# Substitutions in a minibinder against holo-[acyl-carrier-protein] synthase

The target is holo-[acyl-carrier-protein] synthase from a Verrucomicrobiales bacterium.

Target sequence: MIVGTGLDIIDVERVRAIHQRWGDRFLSRFLGDAEKAYFCAAADPAPGIAARFAAKEAVSKALGTGIGGRVGWHDIEIANEPSGRPNVTLQAGALEVLQELGGRQVLISLSHSQGQAAAMAVIEG

Starting binder, the first baseline: NPPPLTSKAQLIMIDAVLEISEKYGADSDEEERMFIEFYKLRGKVDPDDPESTKRAVERIAKELQQ

A model of the two together, with the target as the first chain:
Amino acid sequence: MIVGTGLDIIDVERVRAIHQRWGDRFLSRFLGDAEKAYFCAAADPAPGIAARFAAKEAVSKALGTGIGGRVGWHDIEIANEPSGRPNVTLQAGALEVLQELGGRQVLISLSHSQGQAAAMAVIEG
Amino acid sequence: NPPPLTSKAQLIMIDAVLEISEKYGADSDEEERMFIEFYKLRGKVDPDDPESTKRAVERIAKELQQ
């Protein structure tokens, strides 16, 4: 049973510009240490960073809250399985909202092109 | 409920919060006030006009200097 869905599309060049300006401080506003480590070896990390931003936005929309209030950026962790498949772990306020919705898991899909990154989230209950 | 703020608006807010953090220090009261005031912009800024969001964020930042 689907209990929530979310979608987000973001401009990669805007993310690149802010990342160039602030570096790690930008990443730390919305990514944890493990998530940041994922990008350490990337020649051009901006598309992947933008996809992660979009993914956390999409998850927050699927929860029905958006970012702010009950659900913060750090309540949502995105990691990659060895296969490369992304997964989502929720904590704190985001986990509480998931449980109130009767949700059991959050599934995501990410994509990016030269100019845009997109993410969708589905909450299964 | 007003709709969630867009990703464009969130990026504008993060950029502004980082300027506040540089000025006042990380985890400052000024940062927290920025997050609170930004969240109140839901339904009040044009999601298709980044300049509308930027003006609102700049206004909030100016008030934090009081």
């Amino acid at each position: 049973m689907i209990v929530g869905t979310g979608l987000d599309i973001i401009d990669v060049e805007r993310v690149r510009a802010i990342h160039q300006r602030w570096g790690d401080r930008f990443l730390s506003r919305f990514l944890g240490d493990a998530e940041k480590a994922y990008f350490c070896a990337a020649a051009d990390p901006a598309p992947g960073i933008a996809a992660r931003f979009a993914a956390k936005e999409a998850v927050s929309k699927a929860l029905g809250t958006g970012i702010g209030g009950r659900v913060g950026w750090h309540d949502i962790e995105i990691a990659n399985e060895p296969s490369g498949r992304p997964n989502v772990t929720l904590q704190a306020g985001a986990l509480e909202v998931l449980q109130e919705l009767g949700g059991r898991q959050v599934l995501i899909s990410l994509s990016h092109s030269q100019g845009q990154a997109a993410a969708m989230a589905v909450i299964e209950g | 409920n007003p709709p969630p703020l867009t990703s464009k608006a969130q990026l504008i807010m993060i950029d502004a919060v980082l300027e506040i953090s540089e000025k006042y220090g990380a985890d400052s009261d000024e940062e927290e006030r920025m997050f609170i005031e930004f969240y109140k912009l839901r339904g009040k800024v044009d999601p298709d006009d980044p300049e509308s969001t930027k003006r609102a964020v700049e206004r909030i930042a100016k008030e934090l200097q009081q």

Every structure described here, and every gain, loss or absence of change in binding, is computed rather than measured.

## 1. Glu22Gln

Binder Glu22, on helix 1, lies against target Trp22. Replacing its carboxylate with an amide leaves computed binding about the same, and the baseline stands. The similarly sized glutamine keeps the tryptophan contact.

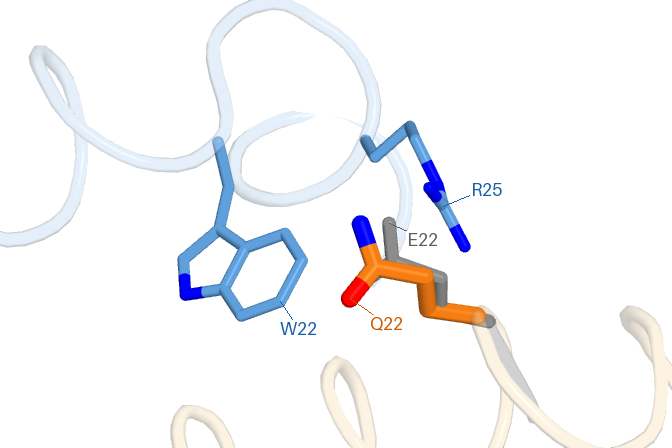
Glu22Gln beside target Trp22 and Arg25, with the old side chain gray, the new one orange and target residues blue. Here and below, any dashes link polar atoms that lie close in one sampled model; a bond that most other predictions lack is treated as absent in the text.

## 2. Gln10Asn

Gln10, on binder helix 1, contacts target Phe53 and Trp73 and hydrogen-bonds to the backbone of target Ile67. Shortening it is predicted to stabilize the complex, making this the new baseline. Asn10 keeps Trp73, gives up the other two contacts and hydrogen-bonds to target Glu57. The shorter reach probably positions its amide well for that carboxylate.

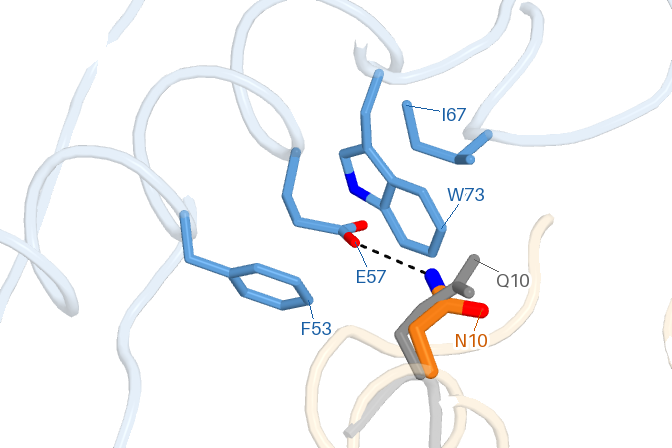
Gln10Asn with target Phe53, Glu57, Ile67 and Trp73.

## 3. Lys8Gln

Binder Lys8, on helix 1, only grazes target Arg14. The substitution is computed to be roughly neutral and is not retained. Gln8 rests against the arginine, but neither this contact nor the removal of a nearby positive charge brings an evident benefit.

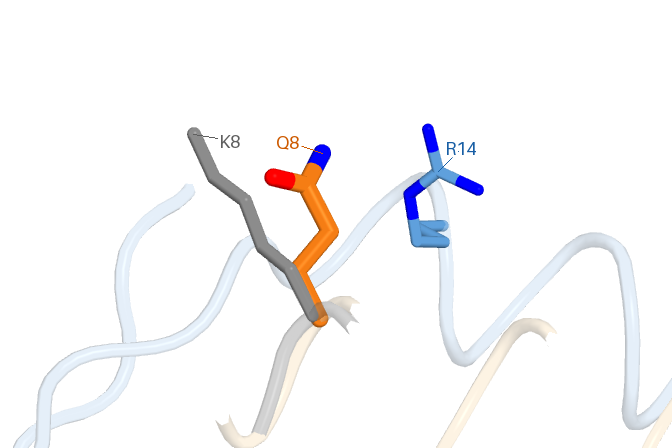
Lys8Gln beside target Arg14.

## 4. Asp15His/Leu18Glu

On binder helix 1, Asp15 forms a salt bridge with target Arg21 and a hydrogen bond with target Trp22, while Leu18 nestles among target Trp22, Arg25, Phe26 and Arg29. The pair is strongly disfavored by the calculation and is dropped. No reliable binding arrangement emerges. Losing a salt bridge and placing a charge against aromatic rings could each be costly, but their effects cannot be separated.

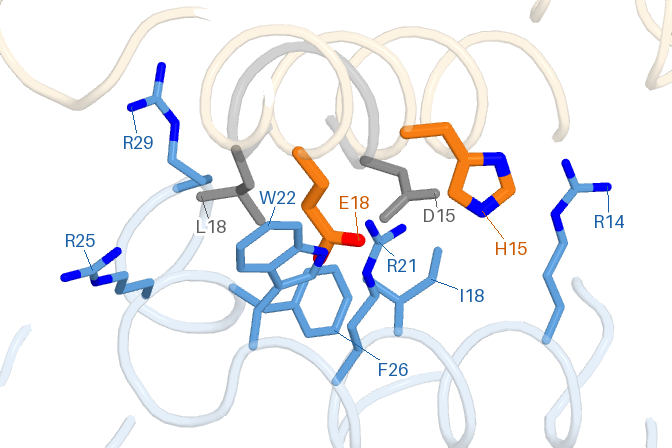
Asp15His/Leu18Glu laid onto the earlier design's pose, with target residues including Arg21, Trp22, Arg25, Phe26 and Arg29.

## 5. Leu11Ala

Leu11 projects from binder helix 1 into a largely hydrophobic patch formed by target Ile10, Arg14, Val15, Ile18, Phe26 and Phe53. Computed binding goes down with alanine, so leucine stays. Ala11 reaches only Phe53, and its methyl group probably leaves the patch underfilled.

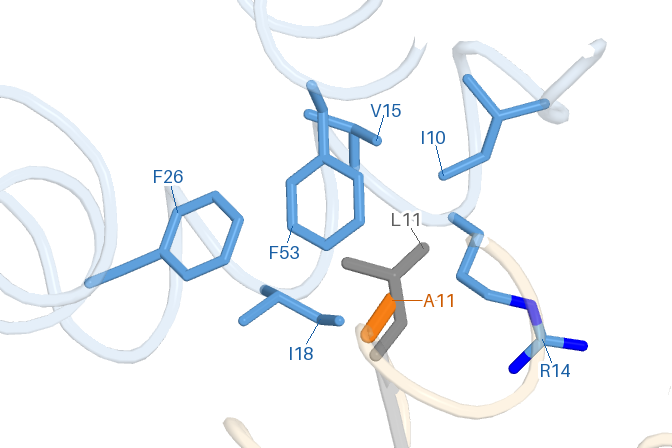
Leu11Ala with target Ile10, Arg14, Val15, Ile18, Phe26 and Phe53.

## 6. Val17Glu

Binder Val17, on helix 1, makes only a glancing contact with target Arg29. Glutamate has little predicted effect, and the baseline is unchanged. Glu17 does form a salt bridge with Arg29, but the cost of desolvating the charges, or small contact losses elsewhere, may cancel the gain.

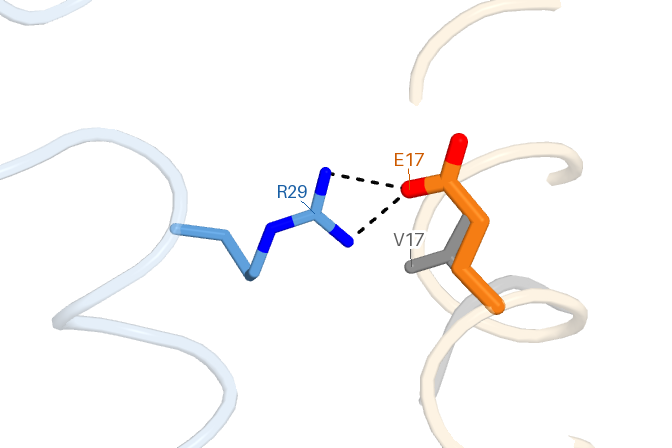
Val17Glu beside target Arg29.

## 7. Ser7Thr

Early in binder helix 1, Ser7 hydrogen-bonds to target Asp8 and touches target Phe53 and Glu57. Threonine is computed to be unfavorable and is set aside. It preserves these interactions and adds packing against target Asp8 and Ile10, so lost contacts do not explain the result. Its branched side chain may crowd the site or suit the helix less well.

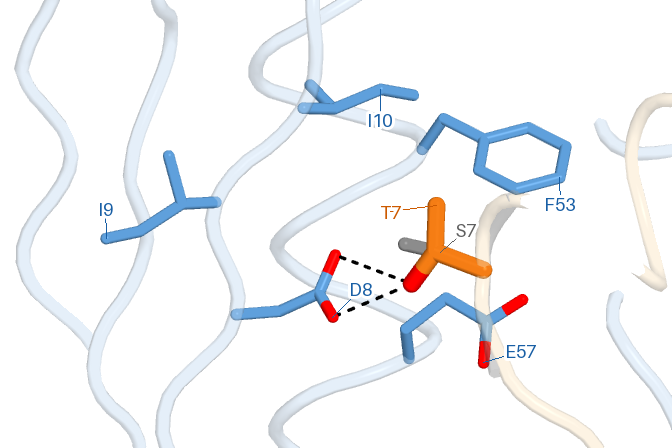
Ser7Thr with target Asp8, Ile9, Ile10, Phe53 and Glu57.

## 8. Lys8Pro/Asn10Gln

Binder Lys8 brushes target Arg14, and binder Asn10 engages target Glu57 and Trp73. This design is predicted to destabilize the complex and is not kept. Gln10 resumes its original contacts at the expense of the Glu57 hydrogen bond, while Pro8 still only skims Arg14. Reversing the gain of design 2 could account for the decline, although proline may also disturb helix 1.

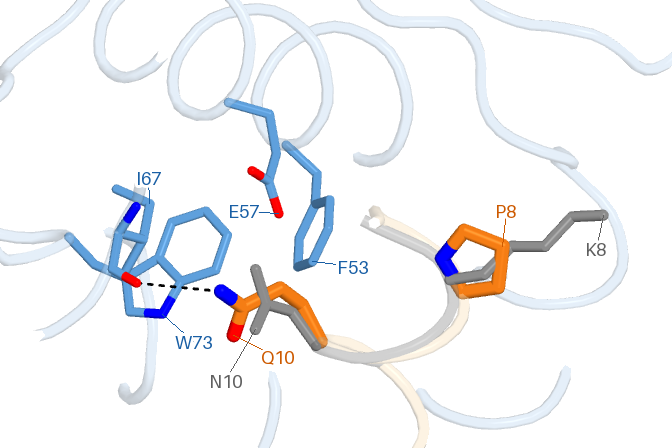
Lys8Pro/Asn10Gln with target Phe53, Glu57, Ile67 and Trp73.

## 9. Lys44Arg

Lys44 lies in a binder loop and has no persistent contact with the target. Computed binding goes up with arginine, and the baseline now carries Gln10Asn/Lys44Arg. Arg44 also makes no lasting target contact, and helix 1 both gains and loses a few. Any effect is presumably indirect, since the contacts offer no clear explanation.

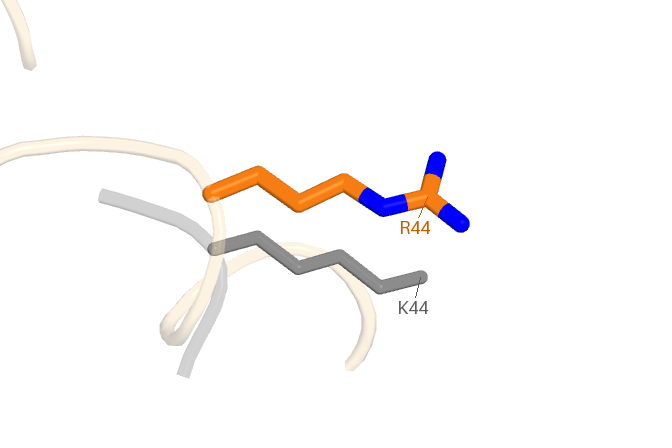
Lys44Arg, with the old binder laid onto the new pose and no target residue close enough to draw.

## 10. Glu22Leu

Binder Glu22 still rests on target Trp22. The calculation shows no appreciable preference for leucine, so glutamate remains. Leu22 touches the same ring, which suggests that added hydrophobicity offers little here.

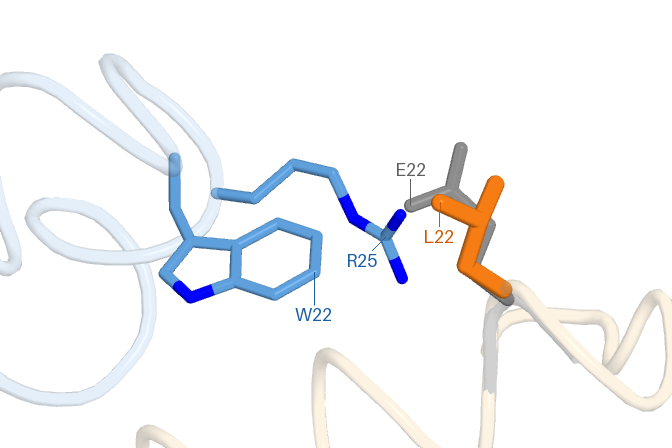
Glu22Leu beside target Trp22 and Arg25.

## 11. Glu32Gly/Phe35Met

Both positions on binder helix 2 face target Arg29, which forms a salt bridge with Glu32 and lies against Phe35. Computed binding falls sharply, and neither substitution is kept. Gly32 loses contact and Met35 scarcely reaches the arginine, although binder Glu31 switches its salt bridge from target Arg25 to Arg29. Weaker packing and a helix loosened by glycine are both plausible causes.

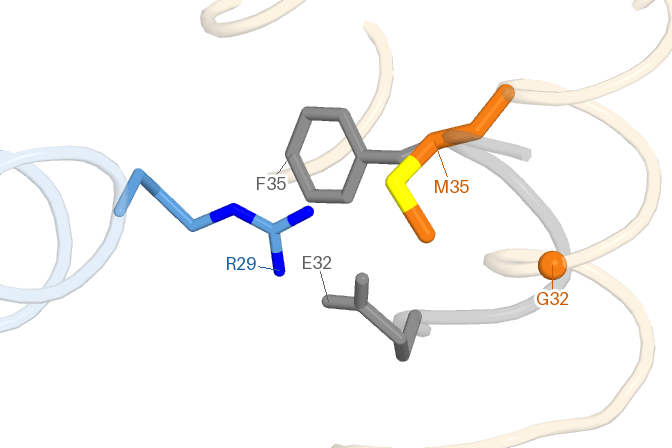
Glu32Gly/Phe35Met near target Arg29.

## 12. Ile14Leu/Glu31Leu

Ile14, on binder helix 1, contacts target Phe26, Arg29 and Phe53, while Glu31, on helix 2, forms a salt bridge with target Arg25. The pair is favored by the calculation and joins the baseline. Leu14 keeps all three contacts and also reaches target Trp73. Leu31 trades the salt bridge for packing against Arg29, and binder Ser21 now hydrogen-bonds to Arg25. Better nonpolar packing is a likely reason, but neither leucine is tested alone.

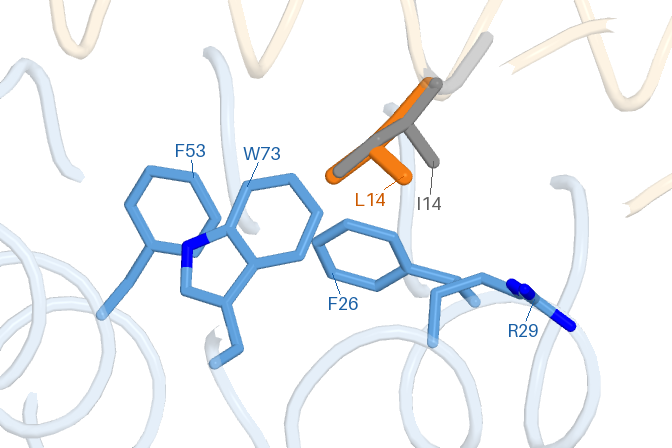
Ile14Leu with target Phe26, Arg29, Phe53 and Trp73.

## 13. Ser7Ala/Glu19Asp

On binder helix 1, Ser7 hydrogen-bonds to target Asp8 and touches target Glu57, while Glu19 pairs with target Arg21 and lies against target Trp22. Together the substitutions are computed to be unfavorable, and the baseline holds. Ala7 has no hydroxyl to offer Asp8, and the shorter Asp19 loses the salt bridge. The packing contacts survive, so either polar loss, or both, may be responsible.

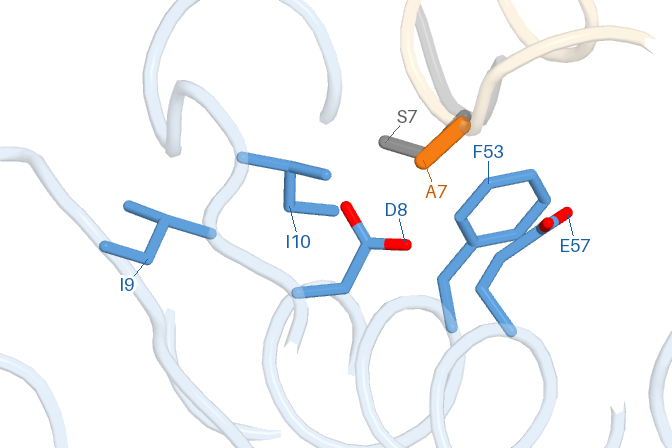
Ser7Ala with target Asp8, Ile9, Ile10, Phe53 and Glu57.

## 14. Lys8Leu

In this baseline, binder Lys8 lies against target Arg14, bringing two positive charges close together. Leucine is predicted to destabilize the complex markedly and is discarded. Leu8 keeps the contact, but elsewhere binder Leu14, Ser21 and Leu31 lose target Phe26, Arg25 and Arg29, respectively, as other contacts form. Given the neutral result with glutamine on an earlier baseline, this position may prefer a polar residue, though the size of the drop is unexplained.

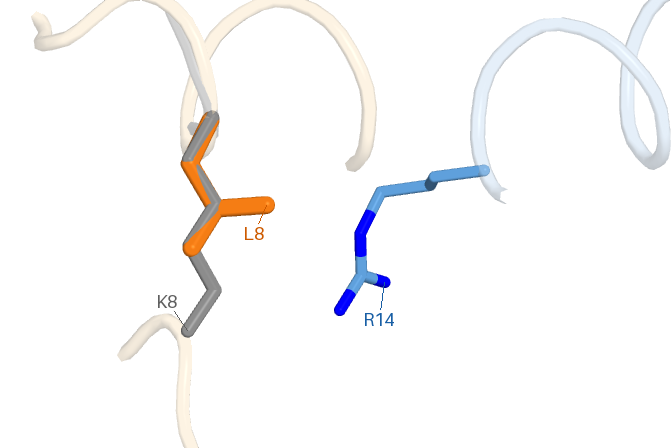
Lys8Leu beside target Arg14.

## 15. Phe35Tyr/Thr53Val

Binder Phe35, on helix 2, contacts target Arg29, whereas binder Thr53, on helix 3, makes no sustained target contact. Computed binding is essentially unchanged, and the pair is not adopted. Tyr35 contacts target Trp73 instead, and Val53 stays out of the interface. One ring contact may simply compensate for the other.

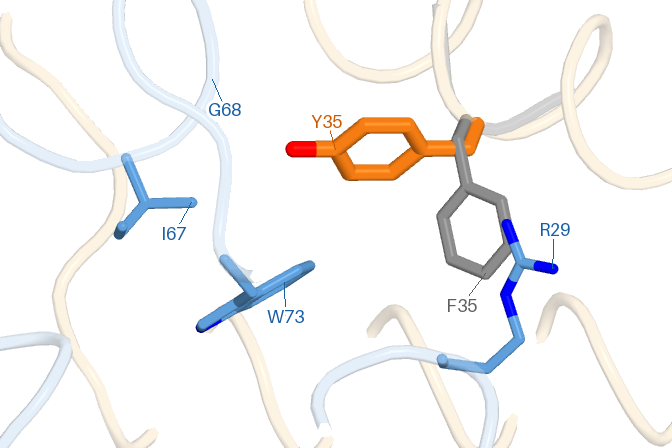
Phe35Tyr with target Arg29, Ile67, Gly68 and Trp73.

## 16. Glu22Gln

The substitution from design 1 returns on the current baseline, where binder Glu22 still touches target Trp22. This time it is strongly disfavored by the calculation, so glutamate stays. Gln22 keeps the tryptophan contact, leaving no evident structural explanation. Since glutamine and leucine were both neutral earlier, the penalty may reflect the changed background or variability in the prediction.

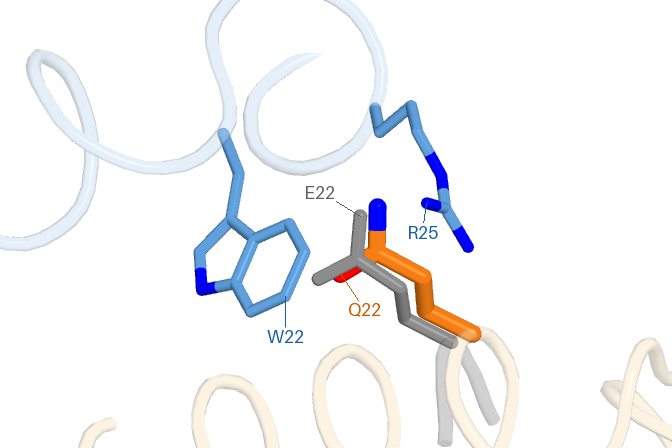
Glu22Gln beside target Trp22 and Arg25.

## What the predictions favor

The best binder is design 12, carrying Gln10Asn/Ile14Leu/Glu31Leu/Lys44Arg. It has a confidently modelled interface and is predicted to bind far better than the starting sequence.

Final sequence: NPPPLTSKANLIMLDAVLEISEKYGADSDELERMFIEFYKLRGRVDPDDPESTKRAVERIAKELQQ

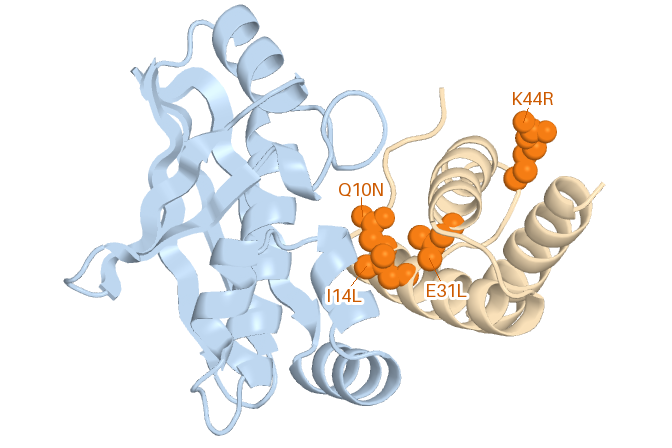
The final complex, with the target pale blue, the binder pale orange and side chains that differ from the start as orange spheres.

The predictions favor a hydrophobic stripe on binder helix 1, with leucines at 11, 14 and 18 covering a target surface that includes Ile18, Trp22, Phe26, Phe53 and Trp73. Of these, only Leu11 is tested alone. Around the stripe, the preferred polar residues have a particular reach: binder Ser7 to target Asp8, binder Asn10 to target Glu57, and binder Asp15 and Glu19 to target Arg21. On helix 2, the best design surrounds target Arg29 with Leu31, Glu32 and Phe35, although tyrosine appears tolerable at 35. Binder Arg44 is favored without a clear structural reason.

The calculations argue against alanine at binder position 11, threonine at 7, leucine at 8 and, on the final background, glutamine at 22. Paired substitutions also suggest avoiding a charge in the hydrophobic stripe, loss of the acidic partners of target Arg21, and weakening of the helix 2 contacts with target Arg29. An added contact or salt bridge does not by itself ensure a predicted gain.